A phenylalanine on a loop, flanked by charged and polar residues, is the most distinctive feature of this site on a DUF721 domain-containing protein from Hahella. The binder is a nanobody, numbered sequentially rather than by an antibody scheme. All structures and effects reported here are computed predictions, not measurements.

Target sequence: MINQLQQLFAHGLPDSLKESVQFAGEQNGKITVVVPNALVANQVRMNQHEILRSLRQFKEFEFVYQITPRVKPITEKPKPKNKTSPISTRTAELLLQEAEYCNDEELRKVLESLASHAK

Starting nanobody: EVQLVESGGGLVQAGGFLRLSCELRGSTVGIYSMAWFRQAPGKEREFVAGMRSDGSTREFVKGRFTISRDNAKSTVYLQMSSLKPEDTAIYFCARTVKYYEGGYYYGDMYWGRGTQVTVSS

This is the structural model for those sequences.
């Protein structure tokens, strides 16, 4: 379910980039994102180190080492904004299940915090 | 300060096997995970196998490459079998250390120098 990865990825972005950088996938330690223009792509590159180190707190992104921005100009009608929304109850349950087995107190607190955003 | 030292690379015939070692030298305090990556000439680096802090594993070359750990020796291994010429690459050990600083959680990645694996046909 890609929805979980998208929610976690957004957690690692600076607020200024959250609405312009779209998670496209992760493969073999490399994350691909879609951005609207070269300015945003450069901002992703400039912030890559900080974004990656924030993401590695999560099990799903523990081995990521690179983010590749791909520019795709917005040429379609406006999309509804996807605000940072609460995660689903099912996603919260999966995060809490993972936290239960985590022997890292600091990581467990992060997982529990993410789960608390369920509706 | 932790240093990662890879060893065990070399030349091997197709169908053969090798075991790579990654020794962690220095302080290993904290929560960390270990991984192997590889980079073939002219190609981008890619994830091969990893072991998370909870002991769970993720393997890209499933069935042929196995990651394991010997805590007494502070060493992580990559057991490689049924080797193919396309496995020829520099293999890098990496360590991700998780910590909390300034109100945020982080995972910093540290790399070894790599060990060459060459598989001849």
């Amino acid at each position: 379910m890609i929805n979980q990865l998208q929610q976690l990825f957004a957690h690692g972005l600076p607020d200024s980039l959250k609405e312009s950088v779209q998670f496209a996938g992760e493969q073999n330690g490399k994350i691909t994102v879609v951005v609207p223009n070269a300015l945003v792509a450069n901002q992703v590159r400039m912030n890559q180190h900080e974004i990656l180190r924030s993401l590695r707190q999560f099990k799903e992104f523990e081995f990521v080492y690179q983010i590749t921005p791909r520019v795709k100009p917005i040429t379609e009608k406006p999309k509804p904004k996807n605000k940072t929304s609460p995660i689903s109850t099912r996603t919260a349950e999966l995060l809490l299940q993972e936290a239960e087995y985590c022997n890292d107190e600091e990581l467990r607190k992060v997982l529990e915090s993410l789960a608390s955003h369920a509706k | 300060e932790v240093q990662l030292v890879e060893s065990g690379g070399g030349l091997v015939q197709a169908g053969g096997f090798l075991r790579l070692s990654c020794e962690l030298r220095g302080s290993t305090v904290g929560i960390y995970s270990m991984a192997w990556f590889r980079q073939a000439p002219g190609k981008e680096r890619e994830f091969v196998a990893g072991m998370r802090s909870d002991g769970s594993t993720r393997e890209f070359v499933k069935g042929r490459f196995t990651i394991s750990r010997d805590n007494a020796k502070s060493t992580v291994y990559l057991q490689m079998s049924s080797l193919k010429p396309e496995d020829t690459a520099i293999y890098f050990c990496a360590r991700t250390v998780k910590y909390y600083e300034g109100g945020y959680y982080y995972g910093d990645m540290y790399w070894g120098r790599g060990t060459q694996v060459t598989v001849s046909s």

That phenylalanine, target Phe63, is surrounded by nanobody side chains from the framework and all three binding loops (CDR1 to CDR3). Beside it, target Glu62 meets the nanobody's Ser33, Arg52 and Lys98, while CDR3 lies along the target helix bearing Arg53, Arg56 and Gln57. Each step edits the baseline, the best nanobody so far, and is compared with it.

## Step 1: Positions 52, 106 and 108

Arg52→Tyr/Tyr106→Met/Asp108→Arg replaces an arginine salt-bridged to target Glu62, a tyrosine resting on target Arg53, and an aspartate paired with that same Arg53. The variant ranks about level, and the baseline stays. Tyr52 and Met106 preserve the packing, while Arg108 puts a like charge near target Arg53. The lost salt bridges appear dispensable, unless gains and losses cancel.

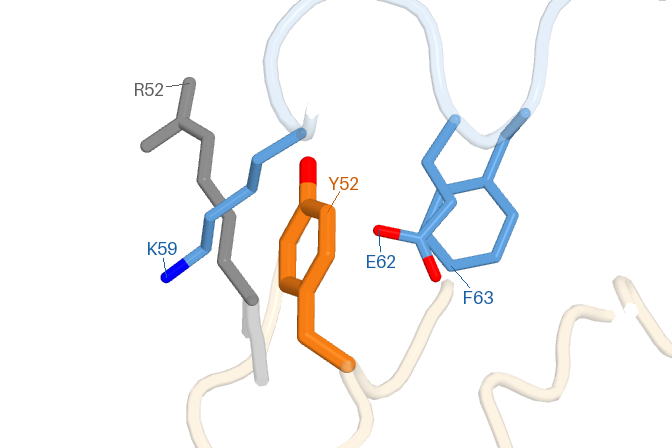
Arg52→Tyr beside target Lys59, Glu62 and Phe63, with the old side chain gray, the new one orange and target residues blue. Here and below, any dashes link polar atoms that lie close in one sampled model; some don't hold up in repeat predictions, and the text doesn't count them.

## Step 2: Positions 105 and 107

In Tyr105→Arg/Gly107→Glu, the outgoing tyrosine contacts target Gln57 and Val110, and the glycine backbone hydrogen-bonds to target Arg53 and Arg56. Predicted affinity falls. Arg105 only grazes the helix. Glu107 keeps the backbone bonds but approaches target Glu62, which loses its salt bridge to nanobody Lys98. Either repulsion or reduced packing could be responsible.

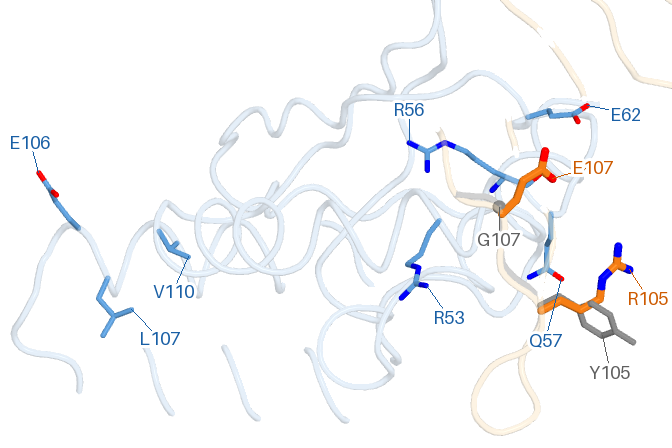
Tyr105→Arg/Gly107→Glu among target residues including Arg53, Arg56, Gln57 and Glu62.

## Step 3: Positions 52 and 105

Arg52→Tyr/Tyr105→Ile revisits the arginine paired with target Glu62 and the tyrosine against target Gln57 and Val110. This design ranks higher and becomes the baseline. Tyr52 lies against target Lys59, Glu62 and Phe63, and Ile105 against Gln57. Nanobody Gly30 and Ser56 gain hydrogen bonds to target Asn103 and Lys59, respectively. The new side chains may let the loops settle more favorably, but neither edit is tested alone.

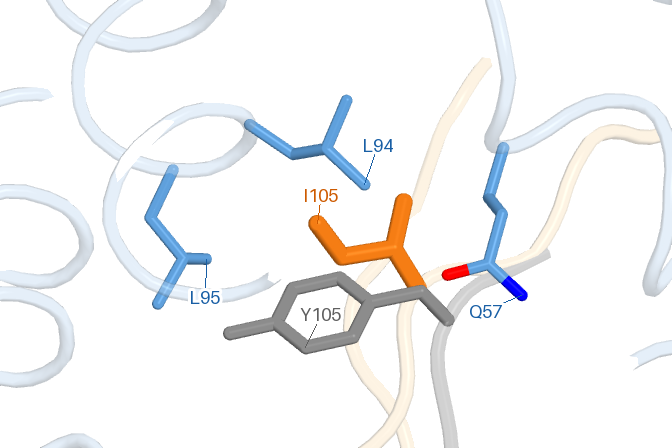
Tyr105→Ile near target Gln57, Leu94 and Leu95, with the old nanobody overlaid on the new pose.

## Step 4: Positions 33, 98 and 108

Ser33→Arg/Lys98→Glu/Asp108→Pro alters the serine and lysine that bond to target Glu62, plus an aspartate now only brushing the helix. The combination is predicted to be very harmful, and no reliable binding pose emerges. Arginine may overcrowd position 33, glutamate may repel target Glu62, and proline may distort CDR3.

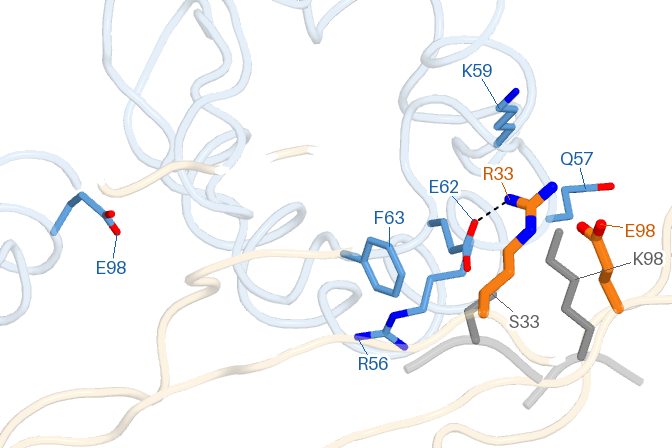
Ser33→Arg/Lys98→Glu with target residues including Gln57, Glu62 and Phe63.

## Step 5: Positions 33 and 106

Before Ser33→Tyr/Tyr106→Gly, the serine sits against target Glu62 and Phe63, and the tyrosine covers target Arg53 and Ser54. Predicted affinity falls sharply. The nanobody cannot be placed with confidence, perhaps because a ring does not fit at 33, or because glycine removes packing and loosens CDR3.

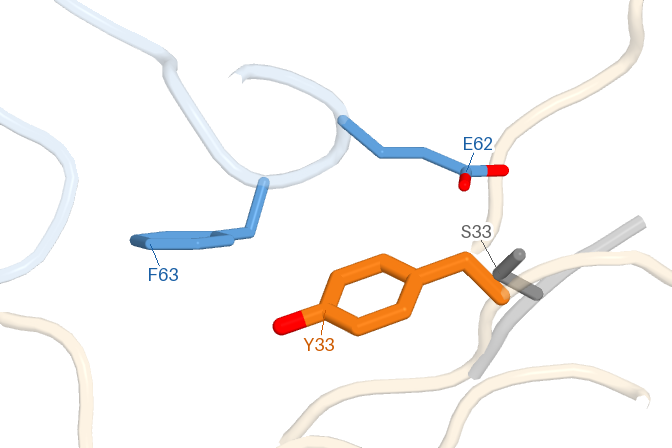
Ser33→Tyr next to target Glu62 and Phe63.

## Step 6: Positions 31 and 96

Ile31→Tyr/Thr96→Val changes an isoleucine on a target patch that includes Cys102, Leu107 and Leu111, and a threonine hydrogen-bonded to the backbone of target Glu62. The pair is predicted to be harmless, but is not kept. Tyr31 meets target Asn103 instead, and Val96 reaches target Phe63. New packing may offset the lost contacts.

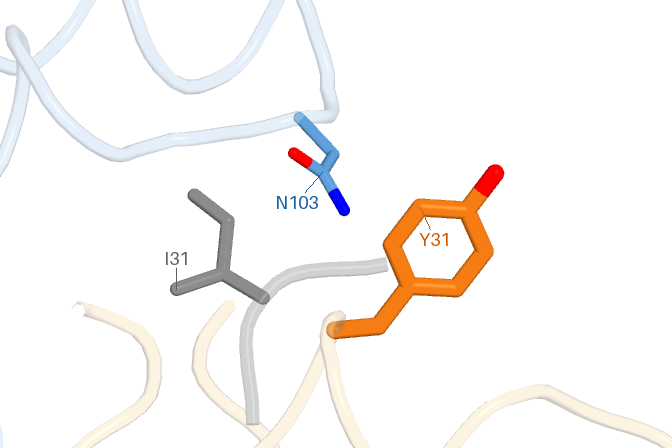
Ile31→Tyr by target Asn103, with the old nanobody overlaid on the new pose.

## Step 7: Positions 31, 58 and 108

Ile31→Ala/Arg58→Thr/Asp108→Gln trims the same isoleucine, removes an arginine paired with target Glu26, and neutralizes the loosely engaged aspartate. Predicted affinity holds roughly steady, leaving the baseline in place. None of the new residues makes substantial contact, which suggests that the old side chains contribute little.

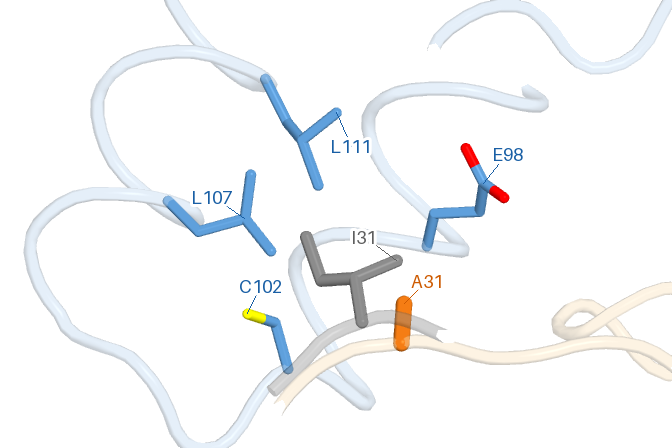
Ile31→Ala facing target Glu98, Cys102, Leu107 and Leu111.

## Step 8: Positions 96, 98 and 100

Thr96→Ile/Lys98→Leu/Tyr100→Ile lies entirely in CDR3. The threonine touches target Arg56 and Glu62, the lysine forms salt bridges with target Glu62 and Glu98, and the tyrosine has no lasting contact. Together the edits are predicted to be helpful, and all three enter the baseline.

Ile96 presses on target Phe63, Leu98 touches the target only lightly, and Ile100 stays clear of it. Nanobody Tyr52 and Arg45 gain hydrogen bonds to target Lys59 and Lys30, respectively. Extra nonpolar cover for Phe63 is a plausible contributor, although Val96 reaches that ring in step 6 with no net gain, and the credit cannot be divided.

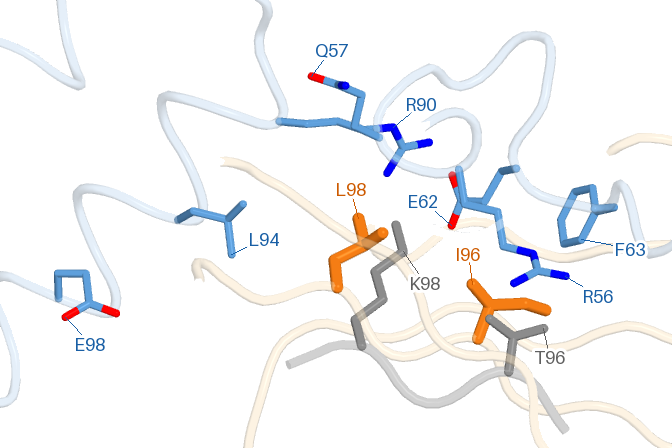
Thr96→Ile/Lys98→Leu among target residues including Arg56, Glu62, Phe63 and Leu94.

## Step 9: Positions 98 and 106

Leu98→Glu/Tyr106→Thr replaces the leucine skimming target Glu62 and the tyrosine over target Arg53 and Ser54. The result ranks lower. Thr106 hydrogen-bonds to target Arg53 while nanobody Tyr99 ceases to, and the nanobody's new Glu98 lies close to target Glu62. Repulsion between these carboxylates is a likely cost.

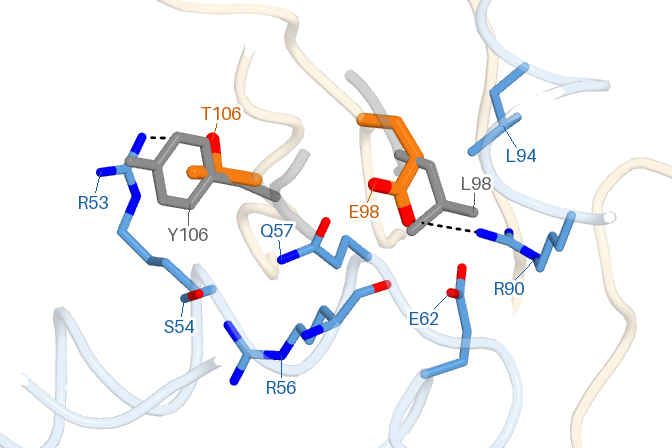
Leu98→Glu/Tyr106→Thr with target residues including Arg53, Ser54 and Glu62.

## Step 10: Positions 52, 56 and 106

Tyr52→Phe/Ser56→Thr/Tyr106→Val affects a tyrosine bonded to the backbone of target Lys59, a serine just reaching that lysine, and the ring over target Arg53. The ranking barely moves, and the baseline is retained. Phe52 keeps the packing without the hydrogen bond, and Val106 still meets target Arg53. At 52, the ring seems to matter more than the hydroxyl.

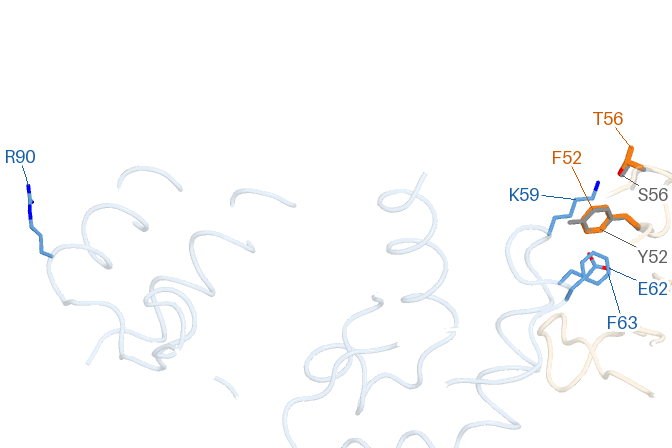
Tyr52→Phe/Ser56→Thr near target Lys59, Glu62, Phe63 and Arg90.

## Step 11: Positions 35, 99 and 105

In Ala35→Val/Tyr99→Glu/Ile105→Val, the original alanine touches target Phe63, the tyrosine hydrogen-bonds to target Arg53, and the isoleucine spans target Gln57 and Leu94. The set is predicted to be harmful. Glu99 finds no stable partner, and Val105 no longer packs against Leu94. Val35 still touches Phe63, but nanobody Phe37 loses that contact, possibly through crowding. Any of these losses could contribute.

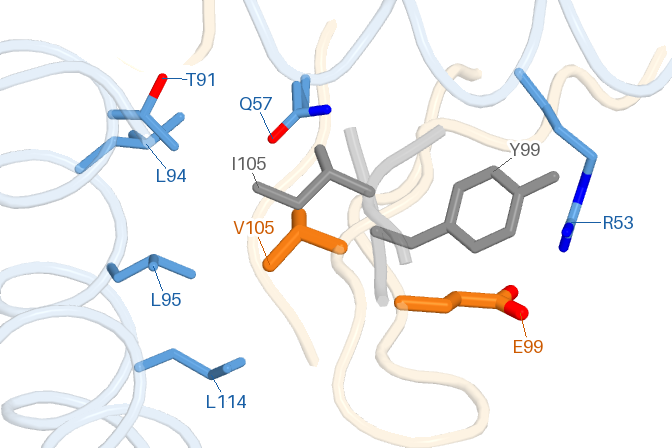
Tyr99→Glu/Ile105→Val with target residues including Arg53, Gln57 and Leu94.

## Step 12: Positions 35 and 99

Ala35→Tyr/Tyr99→Met again changes the alanine against target Phe63 and the tyrosine bonded to target Arg53. The variant ranks far lower, with no dependable pose. Tyrosine at 35 probably takes space that Phe63 needs, although the edit at 99 may also matter.

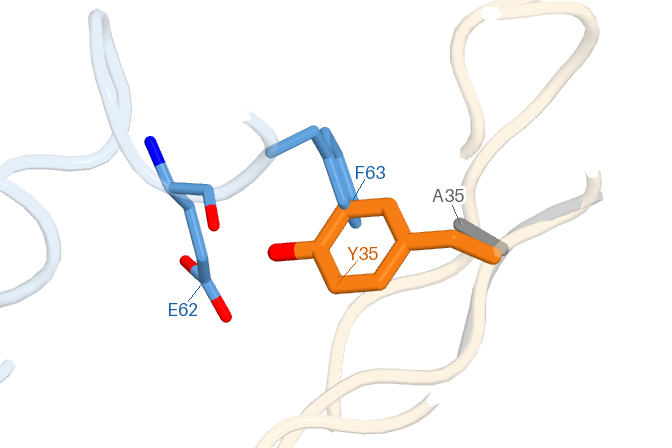
Ala35→Tyr overlaid on the baseline pose, beside target Glu62 and Phe63.

## Step 13: Positions 96 and 105

Ile96→Val/Ile105→Glu shortens the side chain on target Phe63 and adds charge to the one on target Gln57 and Leu94. Predicted affinity is essentially unchanged, and neither edit is carried forward. Val96 contacts target Arg56 and Phe63, while Glu105 still lies along Gln57. Isoleucine therefore seems optional at both positions, as does the contact with Leu94.

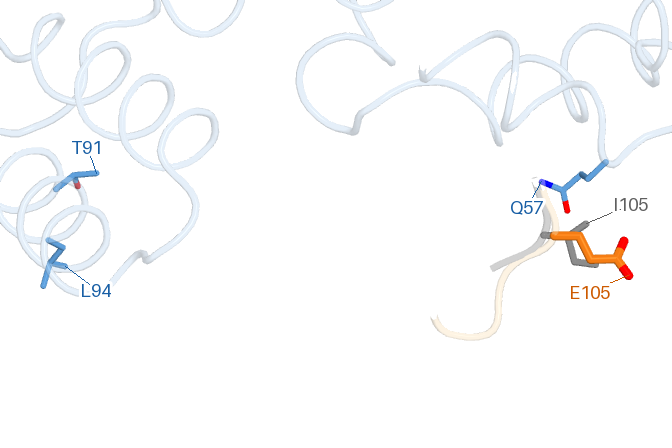
Ile105→Glu near target Gln57, Thr91 and Leu94.

## Step 14: Positions 51, 98 and 101

Met51→Val/Leu98→Asp/Glu101→Tyr exchanges a methionine at the edge of target Phe63, the leucine near target Glu62, and a glutamate salt-bridged to target Arg53. Predicted affinity falls, and the pose shifts. Val51 remains marginal, Tyr101 makes no persistent contact, and Asp98 sits near Glu62. As in step 9, repulsion is plausible, here alongside a lost salt bridge.

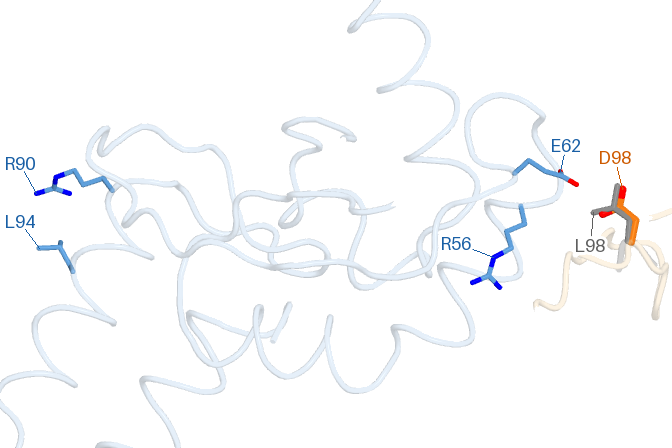
Leu98→Asp among target Arg56, Glu62, Arg90 and Leu94.

## Step 15: Positions 33 and 58

Ser33→Phe/Arg58→Ser replaces two neighbors of target Phe63, which also bond to target Glu62 and Glu26, respectively. The design ranks much lower, and its placement is uncertain. Because Arg58 is replaced without net cost in step 7, bulk at 33 is the likelier cause.

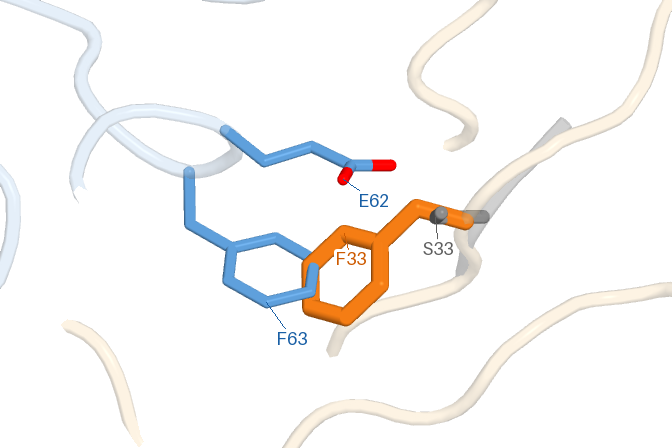
Ser33→Phe overlaid on the baseline pose, with target Glu62 and Phe63.

## Step 16: Positions 52, 99 and 106

Tyr52→Lys/Tyr99→Trp/Tyr106→Leu removes the ring lying across target Lys59, Glu62 and Phe63, along with the tyrosines at target Arg53. A steep fall in predicted affinity follows. Leu106 preserves its packing, but Lys52 loses target Lys59, Trp99 disengages, and framework contacts with target Asn28 and Lys30 thin out. The edits at 52 and 99 are the main suspects, though the contacts do not fully explain so large a drop.

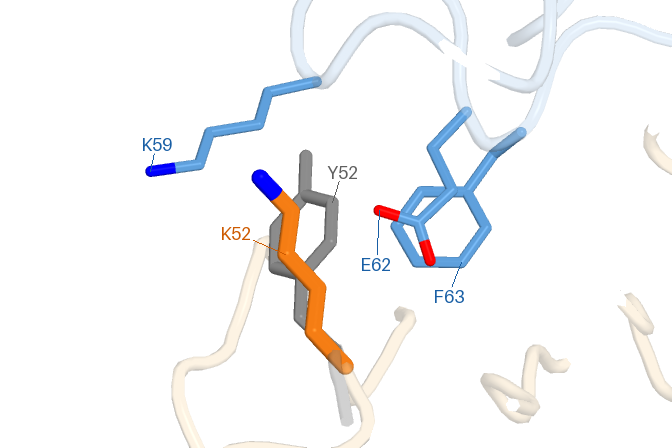
Tyr52→Lys by target Lys59, Glu62 and Phe63, with the old nanobody overlaid on the new pose.

## Step 17: Positions 33, 105 and 109

Ser33→Tyr/Ile105→Ser/Met109→Asp involves the serine bonded to target Glu62, the isoleucine on target Gln57 and Leu94, and a methionine against target Phe63 and Tyr65. These edits are predicted to be severely harmful, leaving no trustworthy model of the complex. Crowding at 33 may recur, and an aspartate would probably be costly to bury against aromatic rings.

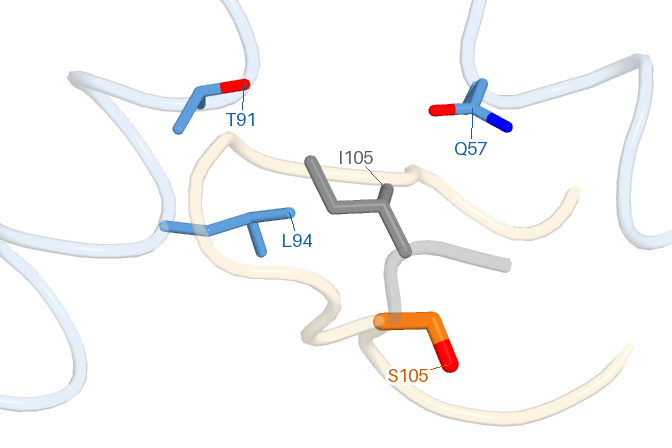
Ile105→Ser overlaid on the baseline pose, near target Gln57, Thr91 and Leu94.

## Step 18: Positions 50, 54 and 105

Before Gly50→Ala/Asp54→Tyr/Ile105→Asp, the glycine borders target Phe63, the aspartate pairs with target Lys59, and the isoleucine rests on target Gln57 and Leu94. Predicted affinity falls greatly, and the binding mode is unresolved. An added methyl near Phe63 or the missing salt bridge could be responsible. Charge at 105 is a weaker explanation, since glutamate is tolerated there in step 13.

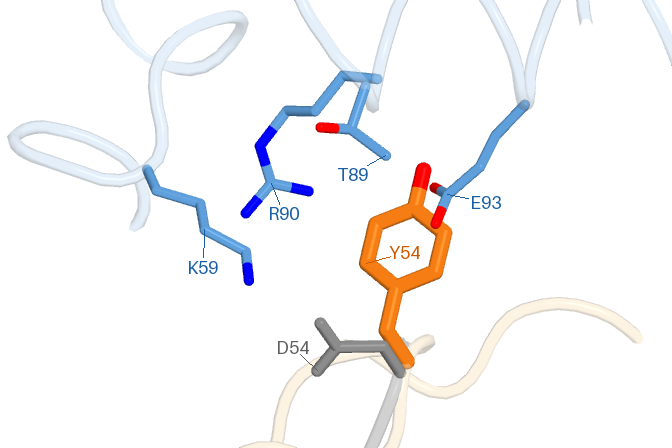
Asp54→Tyr overlaid on the baseline pose, with target Lys59, Thr89, Arg90 and Glu93.

## Step 19: Positions 98, 107 and 108

Leu98→Phe/Gly107→Leu/Asp108→Glu enlarges two lightly engaged residues and the glycine whose backbone bonds to target Arg53 and Arg56. The variant ranks far lower and yields no convincing pose. The added bulk may keep CDR3 from lying against the helix, but no single edit can be blamed.

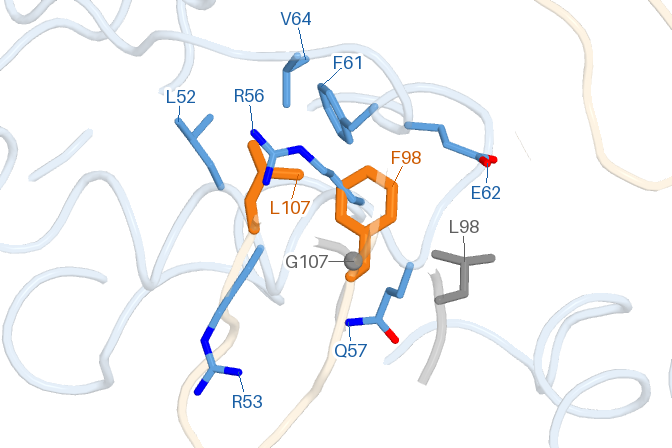
Leu98→Phe/Gly107→Leu overlaid on the baseline pose, among target residues including Arg53, Arg56 and Glu62.

## What the predictions favor

The best design is the one from step 8, which carries Arg52→Tyr/Thr96→Ile/Lys98→Leu/Tyr100→Ile/Tyr105→Ile. It ranks far higher than the start, and its interface is predicted with confidence.

Final nanobody: EVQLVESGGGLVQAGGFLRLSCELRGSTVGIYSMAWFRQAPGKEREFVAGMYSDGSTREFVKGRFTISRDNAKSTVYLQMSSLKPEDTAIYFCARIVLYIEGGYIYGDMYWGRGTQVTVSS

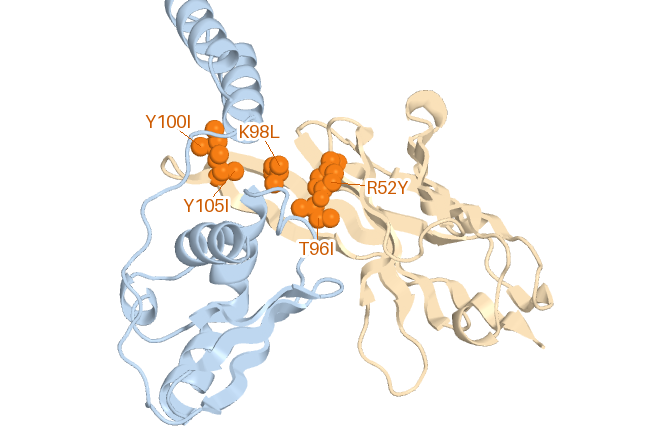
The final complex, with the target pale blue, the nanobody pale orange and side chains that differ from the start as orange spheres.

The predictions favor a snug, largely nonpolar enclosure for target Phe63. On the nanobody, this means an aromatic ring at 52, isoleucine or valine at 96, and small residues at 33, 35 and perhaps 50. Nanobody Phe37, Phe47 and Met109 complete the enclosure. The framework also engages target Asn28, Lys30 and Tyr65, although no edit tests those framework residues.

Around this core, the best design keeps nanobody Asp54 paired with target Lys59, Tyr99 and Glu101 bonded to target Arg53, and Gly107 close against the helix. Every variant that changes one of these ranks lower, always in company with other edits. Leucine suits position 98, while positions 31, 58, 105, 106 and 108 accept some variety.

The predictions argue against bulk at nanobody positions 33 and 35, replacement of Gly107, and negative charge at 98, next to target Glu62. Although the site is rich in charges, the best design gives up its starting salt bridges to that glutamate, which suggests that close fit around target Phe63 matters more than pairing every charge.